# Mutational analysis of a nanobody against UPF0102 protein TWT_455

The target was UPF0102 protein TWT_455 from *Tropheryma whipplei*.

Target sequence, numbered sequentially: MTHDVSKYALGRIAEDKACDYLSVNGYIVLDRNWYCRFGELDIIARKNGVIVAVEVKGGKRNADYPICNITVKKLSKLTFLLKAWLHENKLNEFCIDLRIDAISVTFIPELQIRHFVGIL

Starting nanobody, numbered sequentially: QVQLQESGGGLVQAGGSLRLSCAASGTTSSNSIGGWYRQAPGKQREWVAGINGGGTTNYADFVKGRFTISRDNAKNTVFLQMNSLKPEDTAVYYCNRLYLDGGTLIFPWGKGTQVTVSS

The predicted pose of the binder on its target:
Amino acid sequence: MTHDVSKYALGRIAEDKACDYLSVNGYIVLDRNWYCRFGELDIIARKNGVIVAVEVKGGKRNADYPICNITVKKLSKLTFLLKAWLHENKLNEFCIDLRIDAISVTFIPELQIRHFVGIL
Amino acid sequence: QVQLQESGGGLVQAGGSLRLSCAASGTTSSNSIGGWYRQAPGKQREWVAGINGGGTTNYADFVKGRFTISRDNAKNTVFLQMNSLKPEDTAVYYCNRLYLDGGTLIFPWGKGTQVTVSS
């Protein structure tokens, strides 16, 4: 990815690859790029009765390994945002199992997708 | 117990338009999440568009600018307006909804409606 690829375009491509990966692995995407005044969520999906917020990290090179620095603070924010998404959708967190996952997507030397299930 | 019925599919020439409807019957939760998915022969079912409980819409990149999802809460119906159709849009289109019923999360699917786009 050397010509005309912006950081925004790389992130969008990575998110699309993550959605394809999730679909192949039995997840049903419910929402993408949801935002509110407190932040945003990349992908919200469902599998086996669990609603999962999936944080997507894209990187150009496999050596960049973009997922390895997700902090406890970031995890807490993602959890808060997922509960806010539930509220907007008239869903109740006390009746629904929630999970935070991460997916990293890198492109060079070849497409690599890594899925980290249940990082919270 | 919600039942979903898709309608509005059919055969259309490339460049044409169709409007799909997904009517919900039975006990429903208005403002539930609605989604459209499609499945071509030999391929995985893929997400096309969604409308959340707050009315926010989102689309897969391969349909952005051509398809529009909308909802009529009075009729408990979710629509997909499909413009500038291409042969690669040929698929069975499914709708779903996600809502709570008595504390239980319900995720019904429709039976699907065939869309065929001829070149």

Both the structures and the effects described here are what a structure prediction model expects; none was measured, and real binding may differ.

## 1. I33F with L105I

The first mutant carried I33F in CDR1 and L105I in CDR3, and it was predicted to bind less well than the starting design. In that design, I33 packed against W85 and N89 on a target helix, while L105 sat against I51 and I96. No confident placement was predicted for either new side chain, so the replacement contacts cannot be read. Isoleucine is as greasy as leucine but differently shaped, which may have suited the pocket around I51 and I96 less well. The starting design was kept.

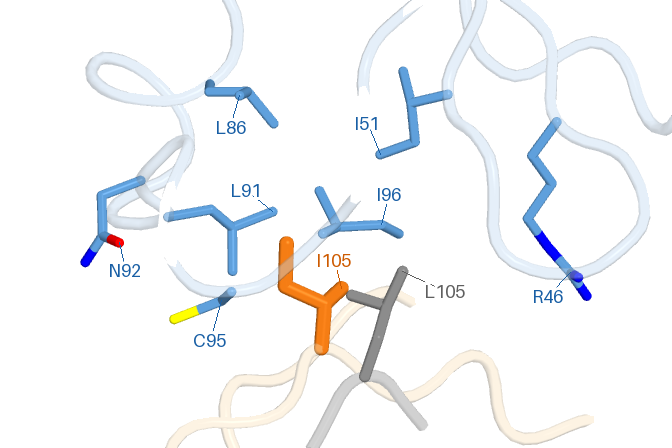
Close-up of L105I, with the old side chain in gray, the new one in orange and target residues including R46, I51, L91 and I96 in blue. Only one of the repeated predictions is pictured each time, with dashes for its possible hydrogen bonds; the description keeps to bonds found in a majority of the models.

## 2. I33Q with Y99F

The second mutant joined I33Q to Y99F in CDR3. Predicted binding was again reduced relative to the best design so far, still the starting one. I33 had rested on the target's W85 and N89, whereas Y99 only grazed L91. Neither replacement settled into a reliable position. The likelier source of trouble was glutamine, whose polar side chain is a poor substitute for a greasy one beside W85, although the two mutations were not separated. Neither was carried forward.

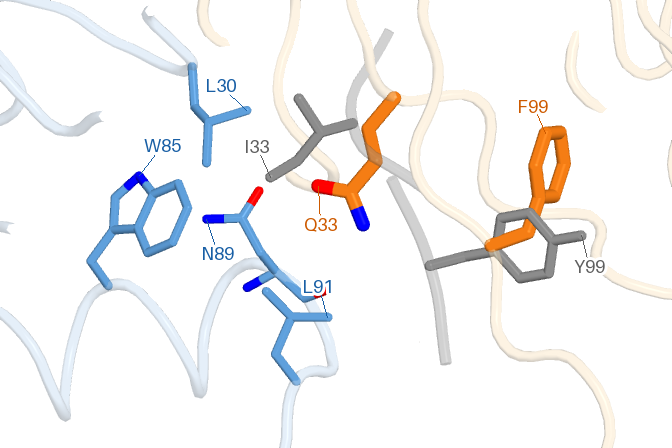
I33Q and Y99F laid onto the earlier design's pose, with target residues L30, W85, N89 and L91.

## 3. L98F with F107V

Here two CDR3 side chains changed size in opposite directions: L98F grew and F107V shrank. The mutant scored below the best design so far. L98 had packed on L30 in a target strand, and F107 had covered I28, L30 and R46. The model gave no trustworthy position for F98 or V107, so any clash or gap remains unseen. One possible reason is that phenylalanine was too bulky for the space leucine had filled next to L30. The starting design stayed in place.

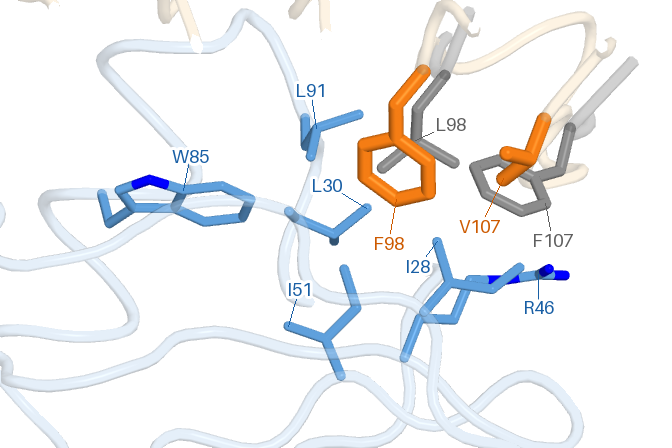
Close-up of L98F and F107V, with target residues including I28, L30, R46 and L91.

## 4. G53I with N96D

G53I in CDR2 was combined with N96D in CDR3, and the pair was expected to hurt binding. Before the change, the backbone of G53 formed a hydrogen bond with N89 of the target, and N96 made only slight contact with I28. Where the new side chains would sit could not be predicted with confidence. An aspartate brings a negative charge towards greasy I28, which offers it no partner, and this may have contributed. The best design so far was unchanged.

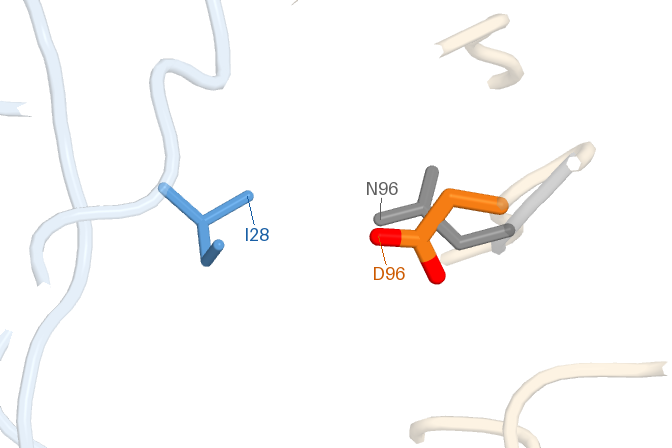
N96D laid onto the earlier design's pose, with target residue I28.

## 5. G53A with L100N

The next mutant paired a much smaller change at the same CDR2 position, G53A, with L100N in CDR3. It too was predicted to diminish binding. G53 had contributed its backbone hydrogen bond to N89, and L100 had packed on L91 and N92 in a target loop. Again the model was unsure of both new residues. Asparagine gives up the greasy surface that leucine had offered L91, a plausible cost, but the share due to G53A is unknown. The starting design was retained.

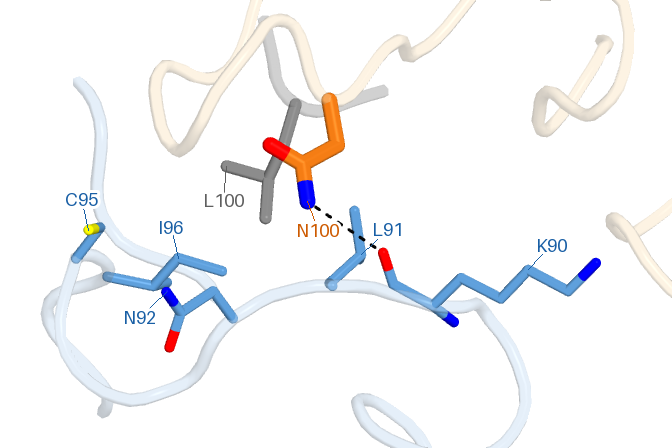
Close-up of L100N, with target residues K90, L91, N92, C95 and I96.

## 6. I33L with F107E

This mutant carried I33L in CDR1 and F107E in CDR3, and it was predicted to boost binding by a large margin. L33 kept the packing on W85 and N89 and added contact with L30. At position 107, the aromatic packing on I28, L30 and R46 gave way to a salt bridge between E107 and R46. A negative side chain facing a positive one is a sensible reason for the gain, though the two mutations arrived together and their shares cannot be divided. The hydrogen bond from the G53 backbone to N89 was lost, evidently at no net cost. Both mutations were carried forward, making this the best design so far.

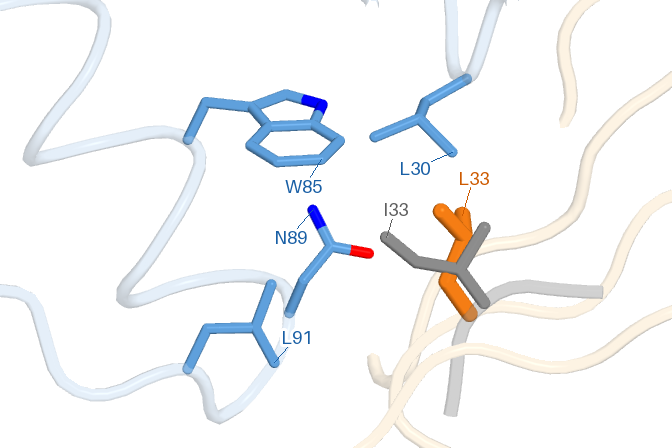
Close-up of I33L, with target residues L30, W85, N89 and L91.

## 7. N52S with L98V

To the new best design were added N52S in CDR2 and L98V in CDR3, and predicted binding was reduced. S52 preserved the hydrogen bond that N52 had made with E88 and also packed on that residue. V98, however, packed on L91 instead of on L30 and R46. Hydrogen bonds from the G53 backbone to N89 and from T56 to E88 appeared, yet they did not rescue the result. Valine is shorter than leucine, and the loss of its hold on L30 and R46 may explain the decline. Neither mutation was kept.

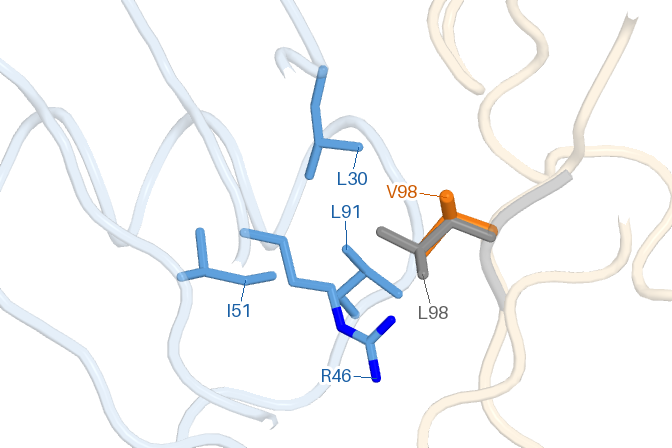
Close-up of L98V, with target residues L30, R46, I51 and L91.

## 8. I106Q with E107F

E107F restored the starting residue at position 107, and I106Q altered its CDR3 neighbor. The mutant scored below the best design so far. Residue 106 had no steady contact with the target before or after. F107 recovered its packing on I28, L30 and R46 but gave up the salt bridge with R46, while the G53 backbone regained its hydrogen bond to N89. The result fits the idea that charge pairing with R46 was worth more than aromatic packing, although I106Q may have acted through the loop itself. E107 remained.

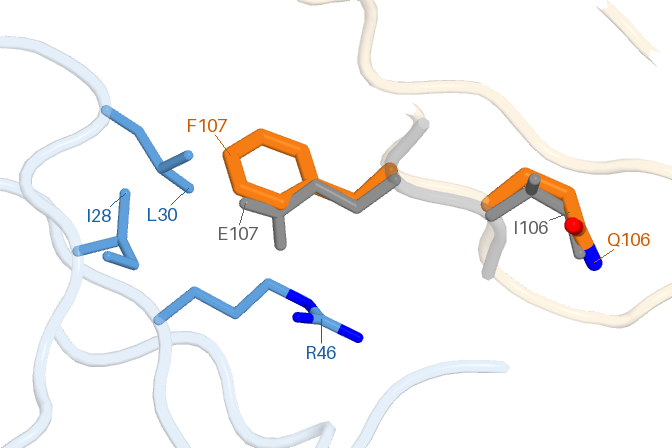
Close-up of I106Q and E107F, with target residues I28, L30 and R46.

## 9. L98E with E107Q

In this mutant L98E introduced a negative charge into CDR3 and E107Q removed one. It was expected to reduce affinity severely. L98 had packed on L30 and R46, and E107 had held its salt bridge with R46. Neither new residue had a dependable predicted position. Glutamine is close to glutamate in size but uncharged, so it cannot keep the salt bridge; how much of the loss came from L98E instead is not known. The best design so far was left as it was.

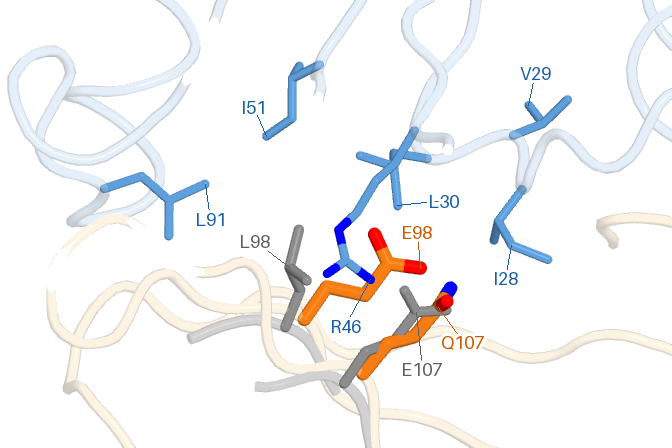
L98E and E107Q laid onto the earlier design's pose, with target residues including L30, R46, I51 and L91.

## 10. Y99K with L105S

Y99K and L105S, both in CDR3, came next, and predicted binding fell far below that of the best design so far. Y99 had merely skimmed L91, whereas L105 had packed on R46. The placement of both replacements was uncertain. Serine is small and polar, so it probably could not supply the greasy bulk of leucine at position 105. The lysine may also have mattered, since the two were tested only together. Both were dropped.

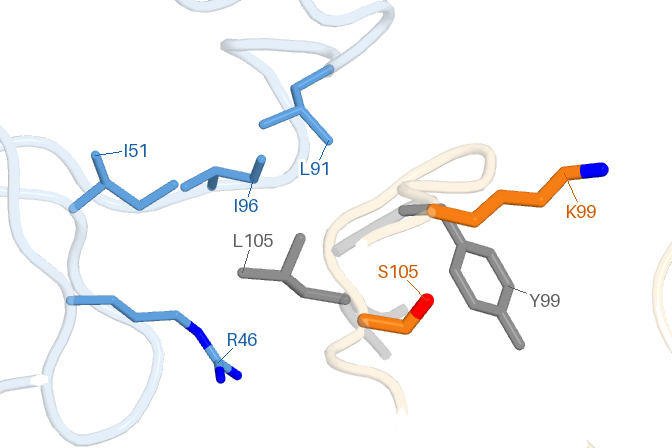
Y99K and L105S laid onto the earlier design's pose, with target residues R46, I51, L91 and I96.

## 11. L33I with L100R

L33I returned CDR1 to its starting residue, while L100R put a positive charge in CDR3. This mutant was predicted to bind far less well. L33 had packed on L30, W85 and N89, and L100 on L91, N92 and I96. No reliable pose was available for either new side chain. Arginine's charge is a poor match for greasy L91 and I96, which may account for much of the drop, but the reversal at position 33 could have added to it. L33 and L100 were retained.

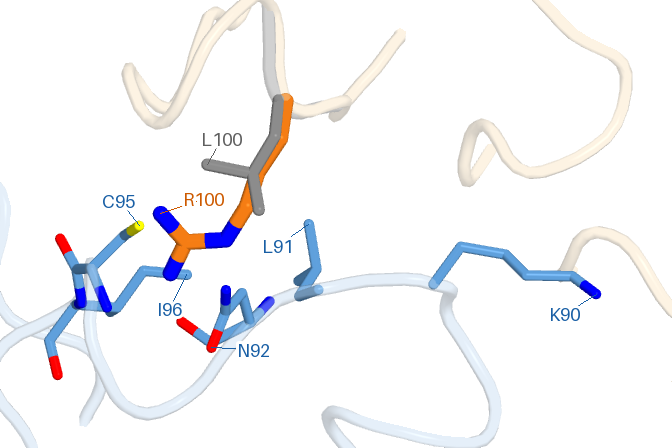
L100R laid onto the earlier design's pose, with target residues K90, L91, N92, C95 and I96.

## 12. N52Y with G54N

Two CDR2 mutations, N52Y and G54N, were then combined, and they were expected to hurt binding badly. N52 had formed a hydrogen bond with E88, and G54 had lightly touched the same residue. In the mutant the whole binder moved to a different place on the target: the Y52 side chain formed a hydrogen bond with the backbone of I70, and N54 brushed F116, G118 and I119. The added bulk in CDR2 may have been hard to fit at the original site. The earlier design was kept.

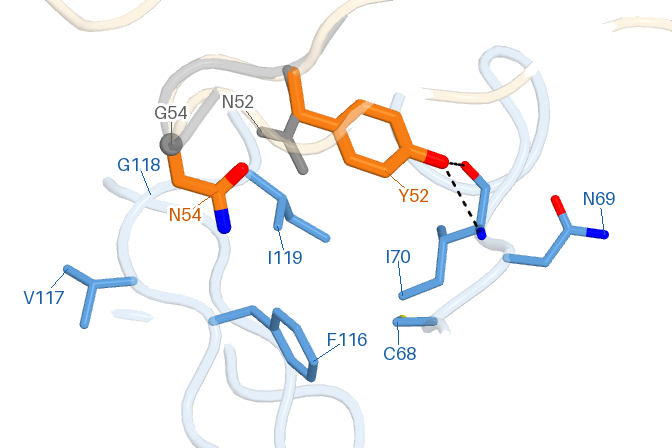
N52Y and G54N in the new pose with the old binder laid onto it, with target residues including I70, F116, G118 and I119.

## 13. N52R with G53D

The same loop next received N52R and G53D, one positive and one negative side chain. Predicted binding was improved. N52 had bonded to E88 and G53 had barely met E88 and N89. R52 instead formed a salt bridge with D31 and packed on W34, while D53 formed one with K90, packed on N89 and K90, and made a backbone hydrogen bond to N89. The hydrogen bond between N58 and D31 was lost. Each new charge faced an opposite one on the target, a reasonable basis for the gain, though the two were not tested apart. Both were carried forward in the new best design.

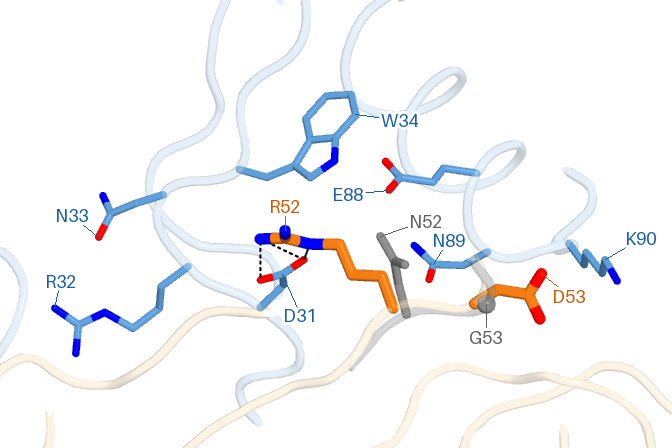
Close-up of N52R and G53D, with target residues including D31, W34, N89 and K90.

## 14. R52M with D53N

R52M and D53N stripped the charge from both positions, and the mutant scored far below the best design so far. M52 packed broadly, on W34, W85, E88 and N89, and N53 still packed on N89 and K90. The hydrogen bond from N58 to D31 also returned. What disappeared were the salt bridges to D31 and K90 and the backbone hydrogen bond to N89. More packing evidently did not make up for those losses, with the missing charges the likeliest reason. R52 and D53 stayed.

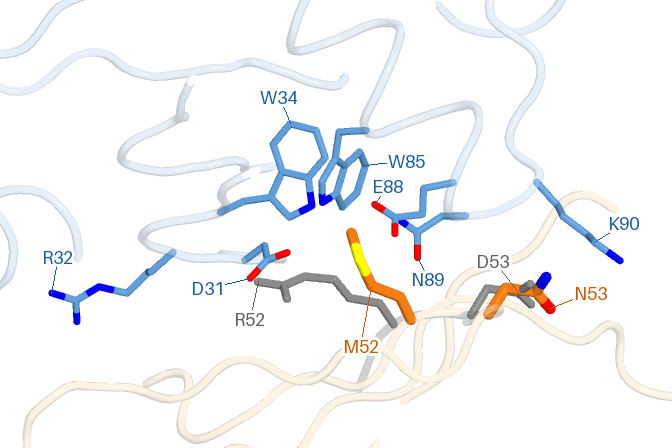
Close-up of R52M and D53N, with target residues including D31, W34, E88, N89 and K90.

## 15. D53G with Y99M

D53G restored the starting glycine in CDR2, and Y99M changed a CDR3 residue. Together they were predicted to enhance binding. G53 gave up the salt bridge with K90 but kept the backbone hydrogen bond to N89, and M99 grazed L91 much as Y99 had. Elsewhere, N31 came to pack on K90, and R52 packed on D31 and bonded through its side chain to the backbone of R32. L100 lost contact with N92 and I96. These mixed changes do not clearly explain the improvement, nor show which mutation caused it. Both were carried forward.

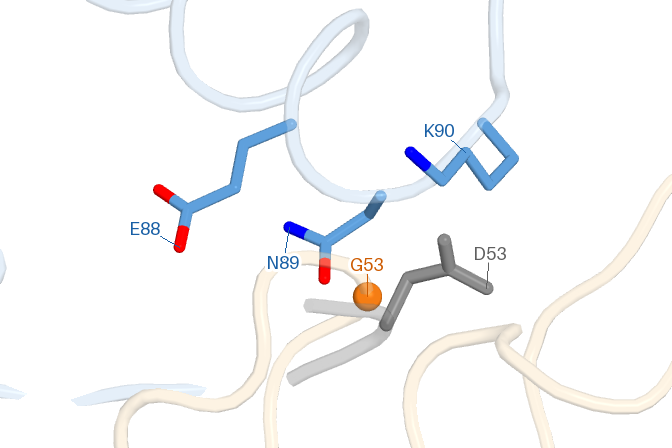
Close-up of D53G, with target residues E88, N89 and K90.

## 16. N96P with L100H

The last mutant combined N96P and L100H in CDR3, and its predicted binding was greatly reduced. N96 had only brushed I28, and P96 had no steady contact. H100 still packed on L91, reached N92 and formed a side-chain hydrogen bond with the backbone of N92. Meanwhile L33 lost N89, L105 lost L91, and the backbone hydrogen bond between G54 and E88 vanished. Proline's rigidity may have disturbed the loop, but L100H was not tested alone. Neither mutation was kept.

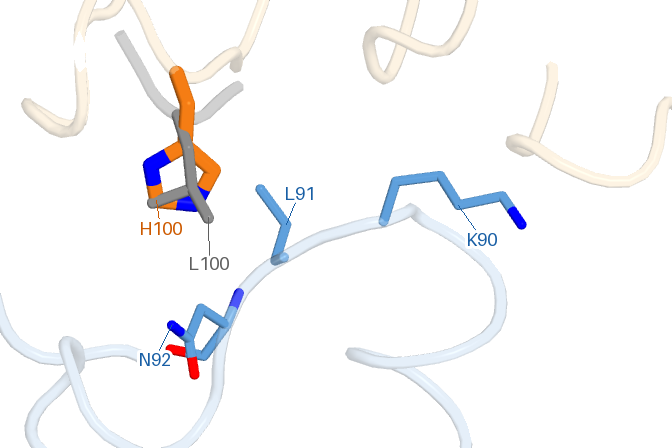
Close-up of L100H, with target residues K90, L91 and N92.

## The final design

The best design overall was therefore the mutant carrying D53G and Y99M. It differed from the starting nanobody by I33L, N52R, Y99M and F107E, and was predicted to bind far better.

Final sequence: QVQLQESGGGLVQAGGSLRLSCAASGTTSSNSLGGWYRQAPGKQREWVAGIRGGGTTNYADFVKGRFTISRDNAKNTVFLQMNSLKPEDTAVYYCNRLMLDGGTLIEPWGKGTQVTVSS

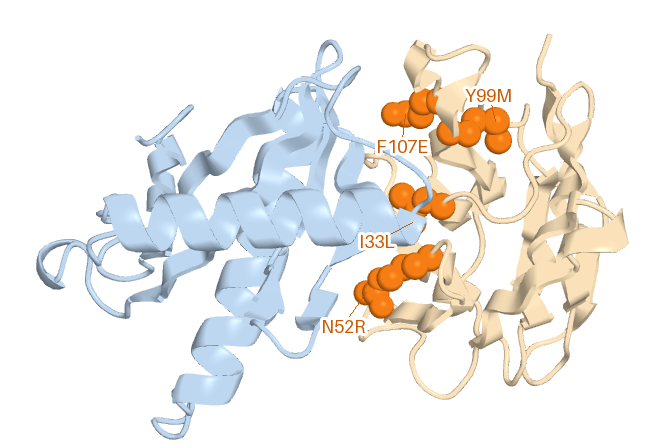
The whole final complex, with the target in pale blue, the binder in pale orange and the side chains that differ from the start as orange spheres.

## What this target wants from a binder

The predictions favor a greasy core flanked by well-matched charges. Leucines at binder positions 33, 98, 100 and 105 cover a target surface that includes L30, W85, L91, I51 and I96. Every replacement tried at 98, 100 and 105 lowered predicted binding, whether polar, charged or, at 98 and 105, merely a different greasy shape. At 33, leucine was favored over isoleucine, and phenylalanine and glutamine also fared poorly. All these changes had partners, so the preference is consistent rather than proven position by position.

Two charges appear to matter beside that core. Position 107 favors glutamate, which pairs with R46; mutants with phenylalanine, valine or glutamine there ranked lower. Position 52 favors arginine, which pairs with D31, over asparagine, serine, tyrosine or methionine. Position 53 seems to need chiefly a backbone free to bond with N89: glycine served in the final design, aspartate was workable, and isoleucine, alanine and asparagine appeared in weaker mutants. Position 99 touches little and accepted methionine, whereas lysine and phenylalanine came in mutants that lost ground.

Several framework contacts, among them D61 with R12, W47 with V29 and R32, and Y37 with I28 and V29, were never varied, so their importance remains untested. The predictions advise against polar or charged side chains facing L91 and I96, against bulk at position 52 without a matching charge, and against trading the salt bridges to R46 and D31 for extra packing.